Engineer: The target is a peptidase S24/S26 domain-containing protein from Sphingomonadaceae. Both sequences come first, then how the starting design sits.
Target: MASELGLVPVREIDLSLGMGSTYLDVPVTETIRHFPIEWLRLYTRAAPEQLFFAQGAGDSMEPTLRDSDLLLIDCSQQNLNISDKIWAITYAGLGAIKRLRALPNGGVEMMADNPHVSNATAYDDEMHILGRVVATVRKM
Starting binder: MSLEELREELEATRREIRAKYAALDKMKPLSPEAIKTRAQANAAEQKAQVLKKQIKKKEEELN

Predicted complex (target, then binder):
């Protein structure tokens, strides 16, 4: 059994296939990857059903993240309680991966690590957090 | 639709979005119920963006 080997199922979503709406509008072709629980526990204590892997983040977070990187996203974390970390969000109904900073006026700065991509500030109900990017795996 | 009708529809859509996210706060992340509700919220946000563009166009036509 996979559980006897310490493997747990985690869904994987191709963000490029969901670019028109949200990360979670990906069609029924979602795949499951089995990962060692001990590896996941290096990065998160969330239950595996609260996690997903994602690809196709685009270039806005280069050089920190590349489009081909496999991102581990922890959906048990949805409160912006840590400044300057990387989050999976929706903004005006569109999915994005951004570094977030809470502002004193109640706004949230959505920062791209790519210097060629502009930052933006969200107010009120414009931005919603799906989860935190807690790890990345990169093919070299 | 008239400008007033567009503004009323936008406010109704914003209320729907807030209600969906309030419901999501009570759901387990990534549960089937949460995924469905988030998809509905996102569709409403897309509708709100369309309405905002229509309102802006109508306002420019009146000036």
């Amino acid at each position: 059994m996979a559980s006897e080997l310490g493997l747990v199922p985690v869904r994987e979503i191709d963000l490029s296939l969901g670019m028109g709406s949200t990360y979670l509008d990906v069609p029924v072709t979602e795949t499951i990857r089995h990962f060692p629980i001990e590896w996941l526990r290096l990065y998160t204590r969330a239950a595996p059903e609260q996690l997903f892997f994602a690809q196709g983040a685009g270039d806005s977070m280069e050089p920190t993240l590349r489009d081909s990187d496999l991102l581990l996203i922890d959906c048990s974390q949805q409160n912006l309680n840590i400044s300057d970390k990387i989050w999976a969000i929706t903004y005006a109904g569109l999915g994005a991966i951004k570094r977030l900073r809470a502002l004193p006026n109640g706004g949230v700065e959505m920062m791209a690590d790519n210097p060629h991509v502009s930052n933006a500030t969200a107010y009120d109900d414009e931005m919603h957090i799906l989860g935190r990017v807690v790890a990345t795996v990169r093919k070299m | 639709m008239s400008l007033e009708e567009l503004r009323e529809e936008l406010e109704a859509t914003r209320r729907e979005i807030r209600a969906k996210y309030a419901a999501l706060d009570k759901m387990k992340p990534l549960s089937p119920e949460a995924i469905k509700t988030r998809a509905q919220a996102n569709a409403a946000e897309q509708k709100a963006q369309v309405l905002k563009k229509q309102i802006k166009k109508k306002e420019e036509e009146l000036n």

Analyst: Every structure and binding outcome we discuss is a model's prediction, not a laboratory finding. The binder is a small helical protein whose two main helices meet at a loop. In the starting pose, P29 and L30 in that loop press on an apolar patch of the target around L24, F52 and C75, and L30 also has a backbone hydrogen bond to target R11. On helix 1, R18 forms a salt bridge with target D125 and Y21 packs on target H128. On helix 2, I35 meets target L24, R38 meets target L130, and E45, Q46 and Q49 line up along target A92 and G93.

Engineer: Trial 1 is L30→I + E45→T. L30 sits in the loop on that apolar patch; E45, on helix 2, hydrogen-bonds to target H128 and the backbone of target G93. Could this pair boost the binder's avidity for the target?

Analyst: Yes, it's predicted to boost binding, so both mutations are carried forward. In the modelled pose, which shifts, I30 keeps the backbone hydrogen bond to target R11 and now packs on target I13, G18, F52 and L130. T45 rests on target A92 and G93. A smaller, uncharged residue probably suits that alanine-glycine stretch, though the two mutations aren't separated.

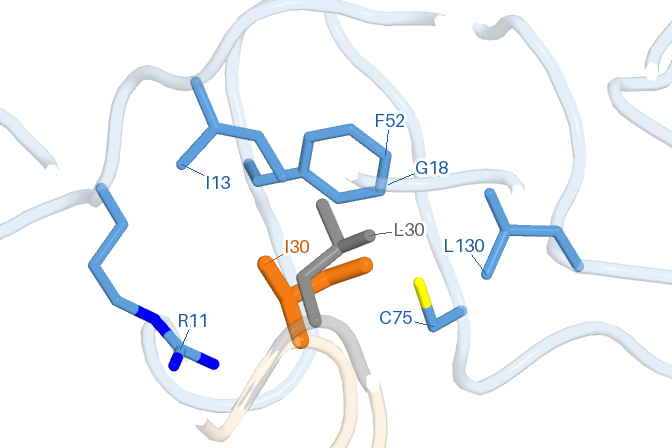
L30→I from trial 1, with the old side chain in gray, the new one in orange and target residues R11, I13, G18, F52, C75 and L130 in blue, the old binder laid onto the new pose. Only one of the repeated predictions is pictured each time, with dashes for its possible hydrogen bonds; the description keeps to bonds found in a majority of the models.

Engineer: Trial 2 is R18→M + R38→E + A39→G. R18 only grazes target D125, R38 packs on target M19, G20 and L130, and A39 on target G20 and L24. In terms of binding, is this an improvement or a regression over the running best?

Analyst: A regression, and a large one by prediction. The model doesn't settle on a pose, so new contacts can't be read. One plausible factor is R18→M, which removes a positive charge near an acidic residue, but the trial can't single it out. The running best stays.

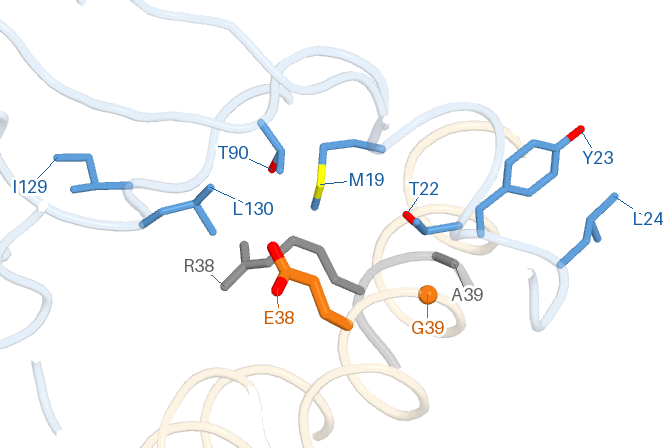
R38→E and A39→G from trial 2, near target M19, T22, Y23, L24, T90, I129 and L130.

Engineer: Trial 3 is P29→I + R38→S + N42→H. P29 packs on target Q50 and C75, R38 on target M19, G20 and L130. N42, on helix 2, packs on target G93 and hydrogen-bonds to the backbone of target M19 and G20. Is binding lost?

Analyst: Yes, predicted binding declines sharply, and the running best is unchanged. The complex is too uncertain to give new contacts. Serine is probably too short to replace arginine's packing, but any of the three could be at fault.

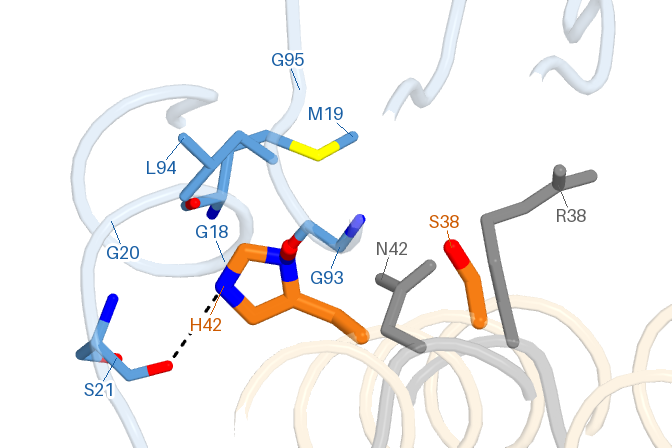
R38→S and N42→H from trial 3, near target G18, M19, G20, S21, G93, L94 and G95.

Engineer: Trial 4 is Y21→H + R38→Q. Y21 hydrogen-bonds to target T90 and packs on target H128; R38 still packs on target M19, G20 and L130. Does this push affinity up or down?

Analyst: Down, by a wide margin in the predictions, so neither mutation is kept. H21 still packs on target H128, but Q38 only brushes target T90 and L130. I30 loses its backbone hydrogen bond to target R11, while R18 regains a salt bridge with target D125 and D25 hydrogen-bonds to target H128. With gains and losses mixed, the contacts don't fully explain so large a drop.

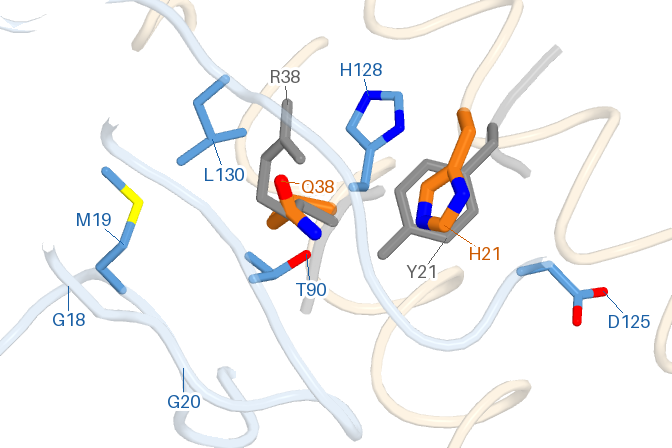
Y21→H and R38→Q from trial 4, near target G18, M19, G20, T90, D125, H128 and L130.

Engineer: Trial 5 is I30→L + A39→L + Q40→D. I30 packs on target I13, G18, F52 and L130, A39 on target G20 and L24, and Q40 has no steady contact. Does the variant bind less or more avidly than the running best?

Analyst: Less avidly, by a plain margin in the predictions, so the running best holds. The pose shifts: L30 keeps its backbone bond to target R11 but moves to target Q50, F52 and C75, and L39 leaves target G20 and L24 for target D25. Leucine at 39 may be too bulky for the space alanine fills, though I30→L changes at the same time.

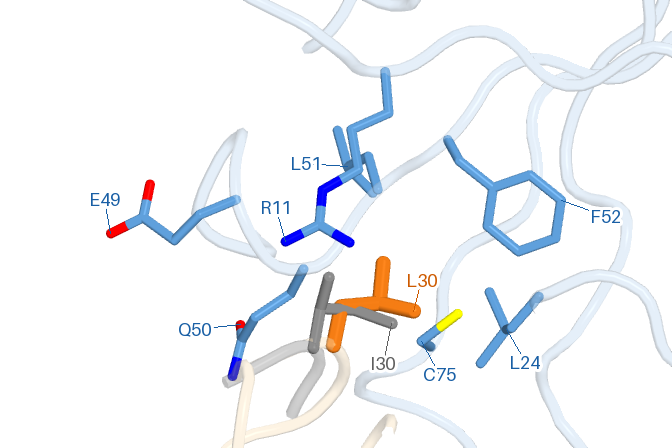
I30→L from trial 5, near target R11, L24, E49, Q50, L51, F52 and C75, the old binder laid onto the new pose.

Engineer: Trial 6 is Y21→H + K28→L + T45→A. Y21 hydrogen-bonds to target T90 and packs on target H128, K28 in the loop has no steady contact, and T45 packs on target A92 and G93. Could this boost avidity?

Analyst: Yes, the predictions have it boosting binding, and all three are carried forward. H21 packs on target H128 and adds a backbone hydrogen bond to it, L28 packs on target E49, and A45 stays on target A92. Elsewhere, R14 gains salt bridges with target D124 and D125, while I30 gives up its bond to target R11. The new pairing of opposite charges probably helps, but no single mutation can take the credit.

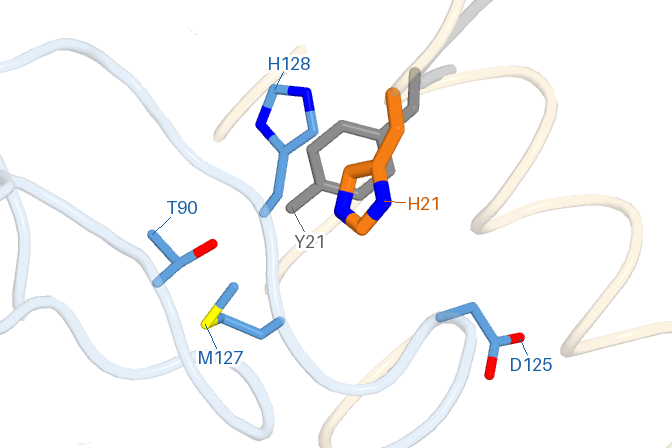
Y21→H from trial 6, near target T90, D125, M127 and H128.

Engineer: Trial 7 is I35→K + A39→K + K52→D, all on helix 2. I35 packs on target V28, A39 on target L24, and K52 forms a salt bridge with target E126. An improvement or a regression?

Analyst: A regression, predicted to be large; nothing is kept. K35 and K39 make only loose contact around target L24 to V28, D52 touches nothing steadily, and R14 loses its salt bridges. Aspartate has the same charge as target E126, so that pairing is no longer possible, which likely contributes.

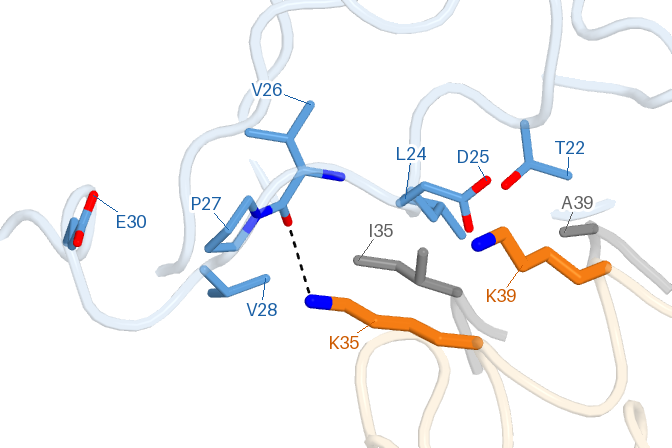
I35→K and A39→K from trial 7, near target T22, L24, D25, V26, P27, V28 and E30.

Engineer: Trial 8 is I35→M + Q46→M. I35 packs on target V28, and Q46's side chain hydrogen-bonds to the backbone of target G93. Is binding lost?

Analyst: Yes, predicted binding declines strongly, and the running best stands. M35 still packs on target V28, but M46 only skims target A92 and G93, and the pose shifts. Methionine's apolar side chain can't replace glutamine's hydrogen bond, a likely part of the loss.

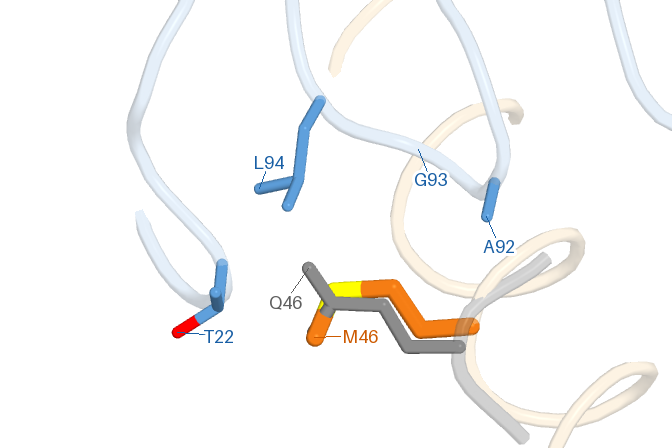
Q46→M from trial 8, near target T22, A92, G93 and L94.

Engineer: Trial 9 is R38→L + A39→L + Q46→N. R38 now hydrogen-bonds to target H128, A39 packs on target L24, and Q46 bonds to the backbone of target G93. Affinity up or down?

Analyst: Down, and far down by prediction, so the mutations are dropped. L38 packs on target M19, L39 has only slight contact with target G18 and L24, and N46 loses the hydrogen bond. Asparagine is shorter than glutamine and may not reach, but the three changes aren't separated.

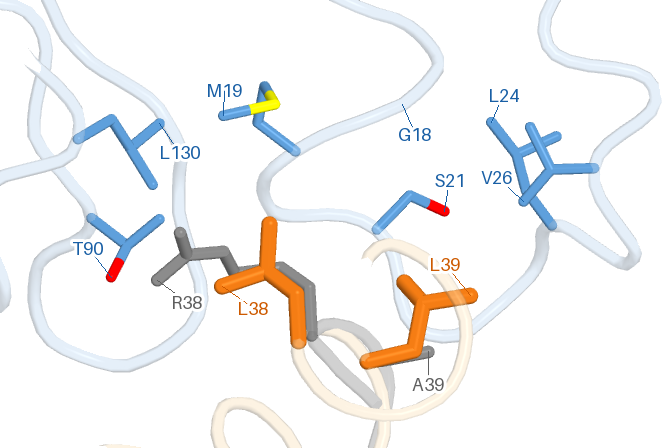
R38→L and A39→L from trial 9, near target G18, M19, S21, L24, V26, T90 and L130.

Engineer: Trial 10 is L28→F + P29→M + N42→H. L28 packs on target E49, P29 on target E49, Q50, F52 and C75, and N42 on target G93. Does this bind less or more avidly?

Analyst: Less avidly, with a large predicted drop; the running best is kept. No reliable pose emerges. All three new side chains are larger, so crowding is a reasonable guess, not something the model shows.

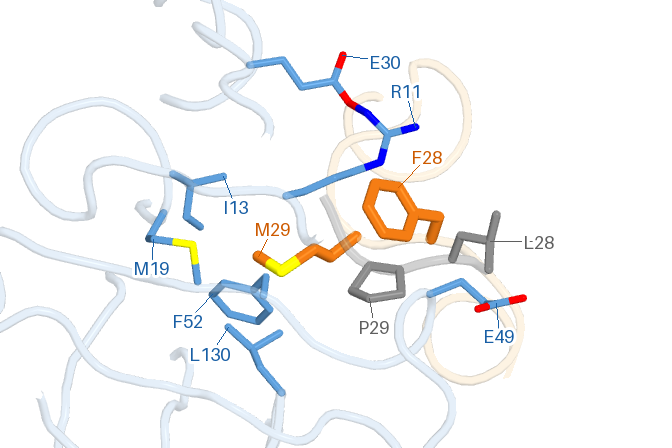
L28→F and P29→M from trial 10, near target R11, I13, M19, E30, E49, F52 and L130.

Engineer: Trial 11 is S31→Q + P32→I + A45→S. S31 and P32, where the loop enters helix 2, have no steady contact; A45 packs on target A92. Could this boost avidity?

Analyst: No, it's predicted to weaken binding, and greatly. The placement is too uncertain to interpret, and the running best remains. Two of the three positions don't touch the target, so contacts don't explain the drop. Losing proline's rigidity at the helix start may matter.

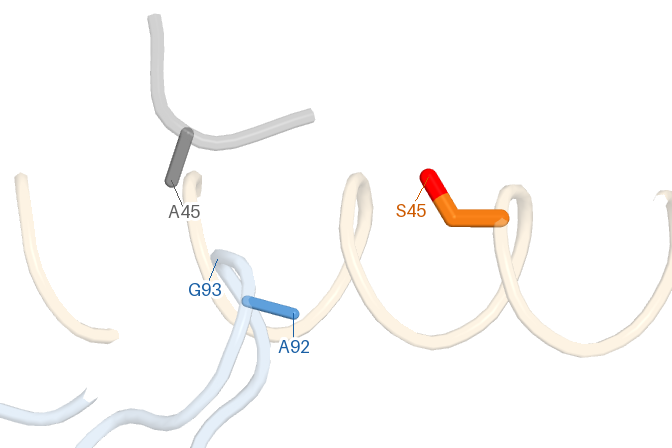
A45→S from trial 11, near target A92 and G93, the variant laid onto the earlier design's pose.

Engineer: Trial 12 is E4→K + R38→Q. E4, on helix 1, has no steady contact; R38 hydrogen-bonds to target H128. An improvement or a regression?

Analyst: Neither; it's predicted to perform on par, so the running best stays as it is. K4 still touches nothing, and Q38 trades the hydrogen bond for light contact with target T90 and L130. Arginine's charge at 38 therefore seems dispensable in this background.

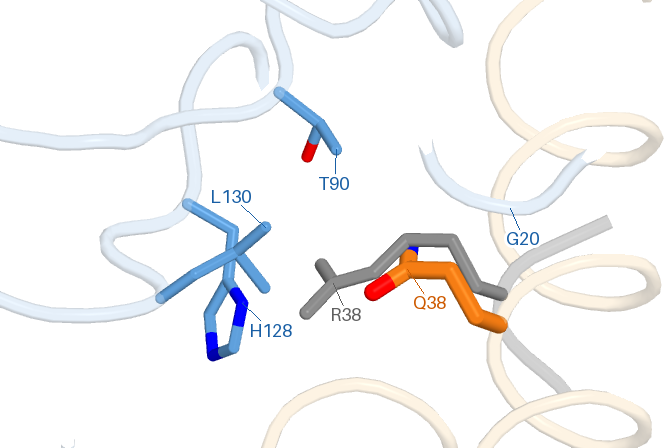
R38→Q from trial 12, near target G20, T90, H128 and L130.

Engineer: Trial 13 is P29→Y + I30→Y + R38→T. P29 packs on target E49, Q50, F52 and C75, I30 on target R11, I13 and F52, and R38 bonds to target H128. Is binding lost?

Analyst: Yes, predicted binding falls steeply, and none of the three is kept. The model can't place the variant dependably. Two large aromatic rings probably overfill a patch that proline and isoleucine suit, though R38→T may also contribute.

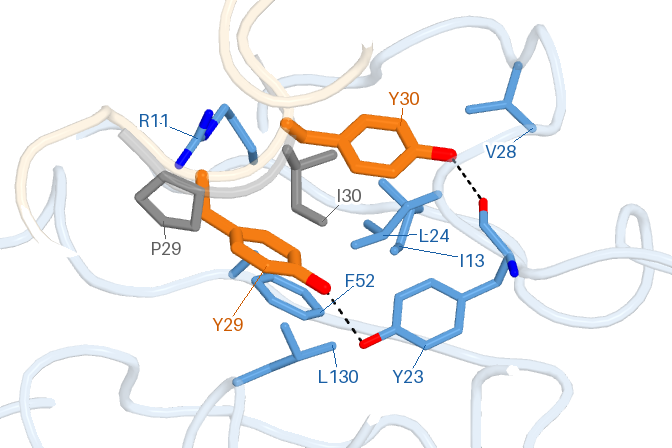
P29→Y and I30→Y from trial 13, near target R11, I13, Y23, L24, V28, F52 and L130.

Engineer: Trial 14 is I17→T + L28→K. I17, on helix 1, lightly touches target D125, and L28 packs on target E49. Affinity up or down?

Analyst: Down, by a large predicted margin; the running best holds. T17 lightly meets target H128, K28 has no steady contact, and R14 no longer packs on target D125. Both mutations replace an apolar side chain with a polar one, which may weaken the packing, but their shares are unknown.

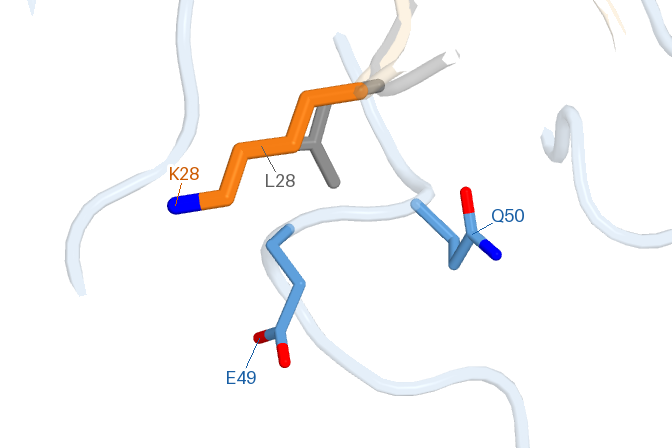
L28→K from trial 14, near target E49 and Q50.

Engineer: Trial 15 is D25→E + R38→V. D25, on helix 1, and R38, on helix 2, both hydrogen-bond to target H128. Less or more avid than the running best?

Analyst: Far less avid in the predictions, so both are discarded. The pose is unresolved. Valine can't form arginine's hydrogen bond, but neither does Q38 in trial 12, so that loss alone isn't enough. Glutamate's extra length at 25 may also matter.

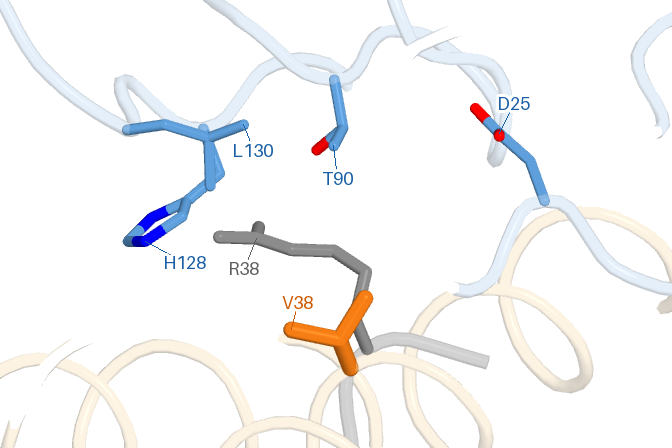
R38→V from trial 15, near target D25, T90, H128 and L130.

Engineer: Trial 16 is S31→P + R38→G. S31 has no steady contact, and R38 bonds to target H128. Could this boost avidity?

Analyst: No, the predictions show a large loss of binding, and the running best stays. Again the model gives no trustworthy pose. Glycine tends to loosen helices, and 38 lies within helix 2, but the added proline could be as important.

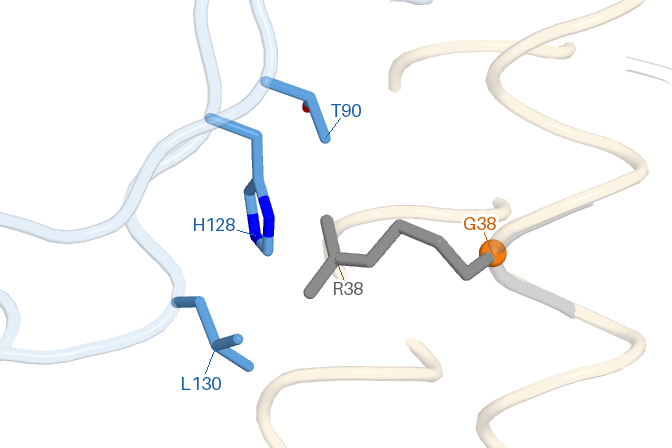
R38→G from trial 16, near target T90, H128 and L130, the variant laid onto the earlier design's pose.

Engineer: Trial 17 is P32→K + I35→K + A45→L. P32 has no steady contact, I35 packs on target V28, and A45 on target A92. An improvement or a regression?

Analyst: A regression, again large by prediction, and nothing is carried forward. The pose shifts: K35 packs on target L24 and D25, L45 only grazes target G93, D125 and E126, and R14 loses its salt bridge with target D125. Leucine is probably too big where alanine sits closely, but the trial doesn't isolate it.

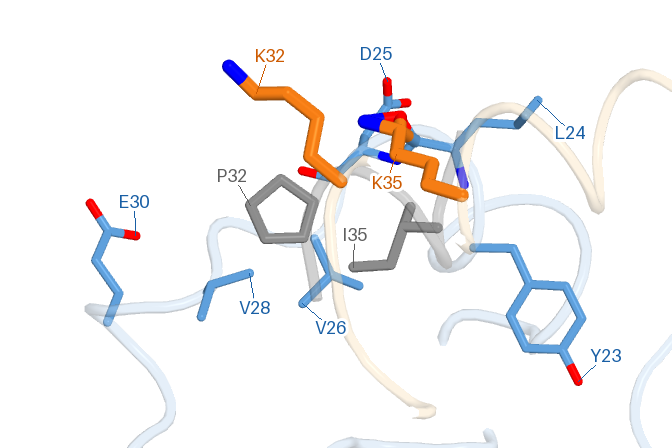
P32→K and I35→K from trial 17, near target Y23, L24, D25, V26, V28 and E30.

Engineer: Which design finishes as the overall best?

Analyst: The one from trial 6, carrying Y21→H, K28→L, L30→I and E45→A relative to the start. It's predicted to bind far better than the starting design.
Best design: MSLEELREELEATRREIRAKHAALDKMLPISPEAIKTRAQANAAAQKAQVLKKQIKKKEEELN

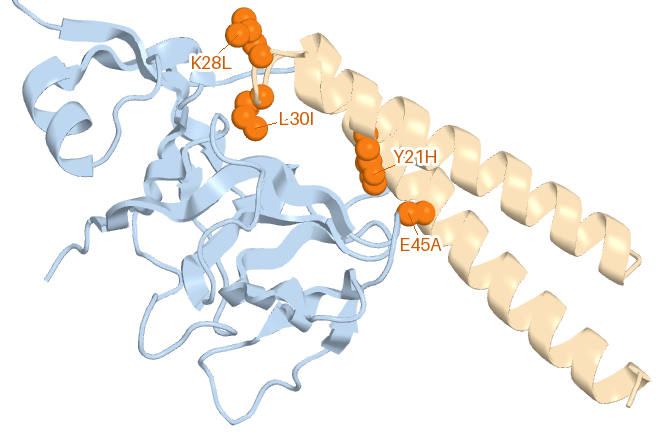
The whole final complex, with the target in pale blue, the binder in pale orange and the side chains that differ from the start as orange spheres.

Engineer: So what does this target want from a binder?

Analyst: The predictions favor positive charge facing the target's acidic loop: R14 and R18 at D124 and D125, and K52 at E126. In the binder's loop they favor compact apolar residues, with L28 on target E49, P29 against F52 and C75, and I30 between R11, I13 and F52. Larger or polar replacements there come with predicted losses, always alongside other mutations.

On helix 2, the predictions favor an apolar I35 near target V28, since lysine there appears in two large drops. They favor small alanines at 39 and 45, and a glutamine at 46 to hydrogen-bond with the backbone of target G93. N42 is best left alone, as histidine appears only in failing combinations. Position 38 accepts arginine or, in the final background, glutamine; the other replacements tried all come with large predicted drops.

Around target H128, H21 and D25 serve the best design, though H21 also appears in a losing pair, so its value depends on context. Things to avoid are acids facing the acidic loop, bulk against A92 and G93, and changes at 31 and 32, which touch nothing yet appear only in losing combinations. Most of these mutations were tested together, so each lesson is a lean, not a proof.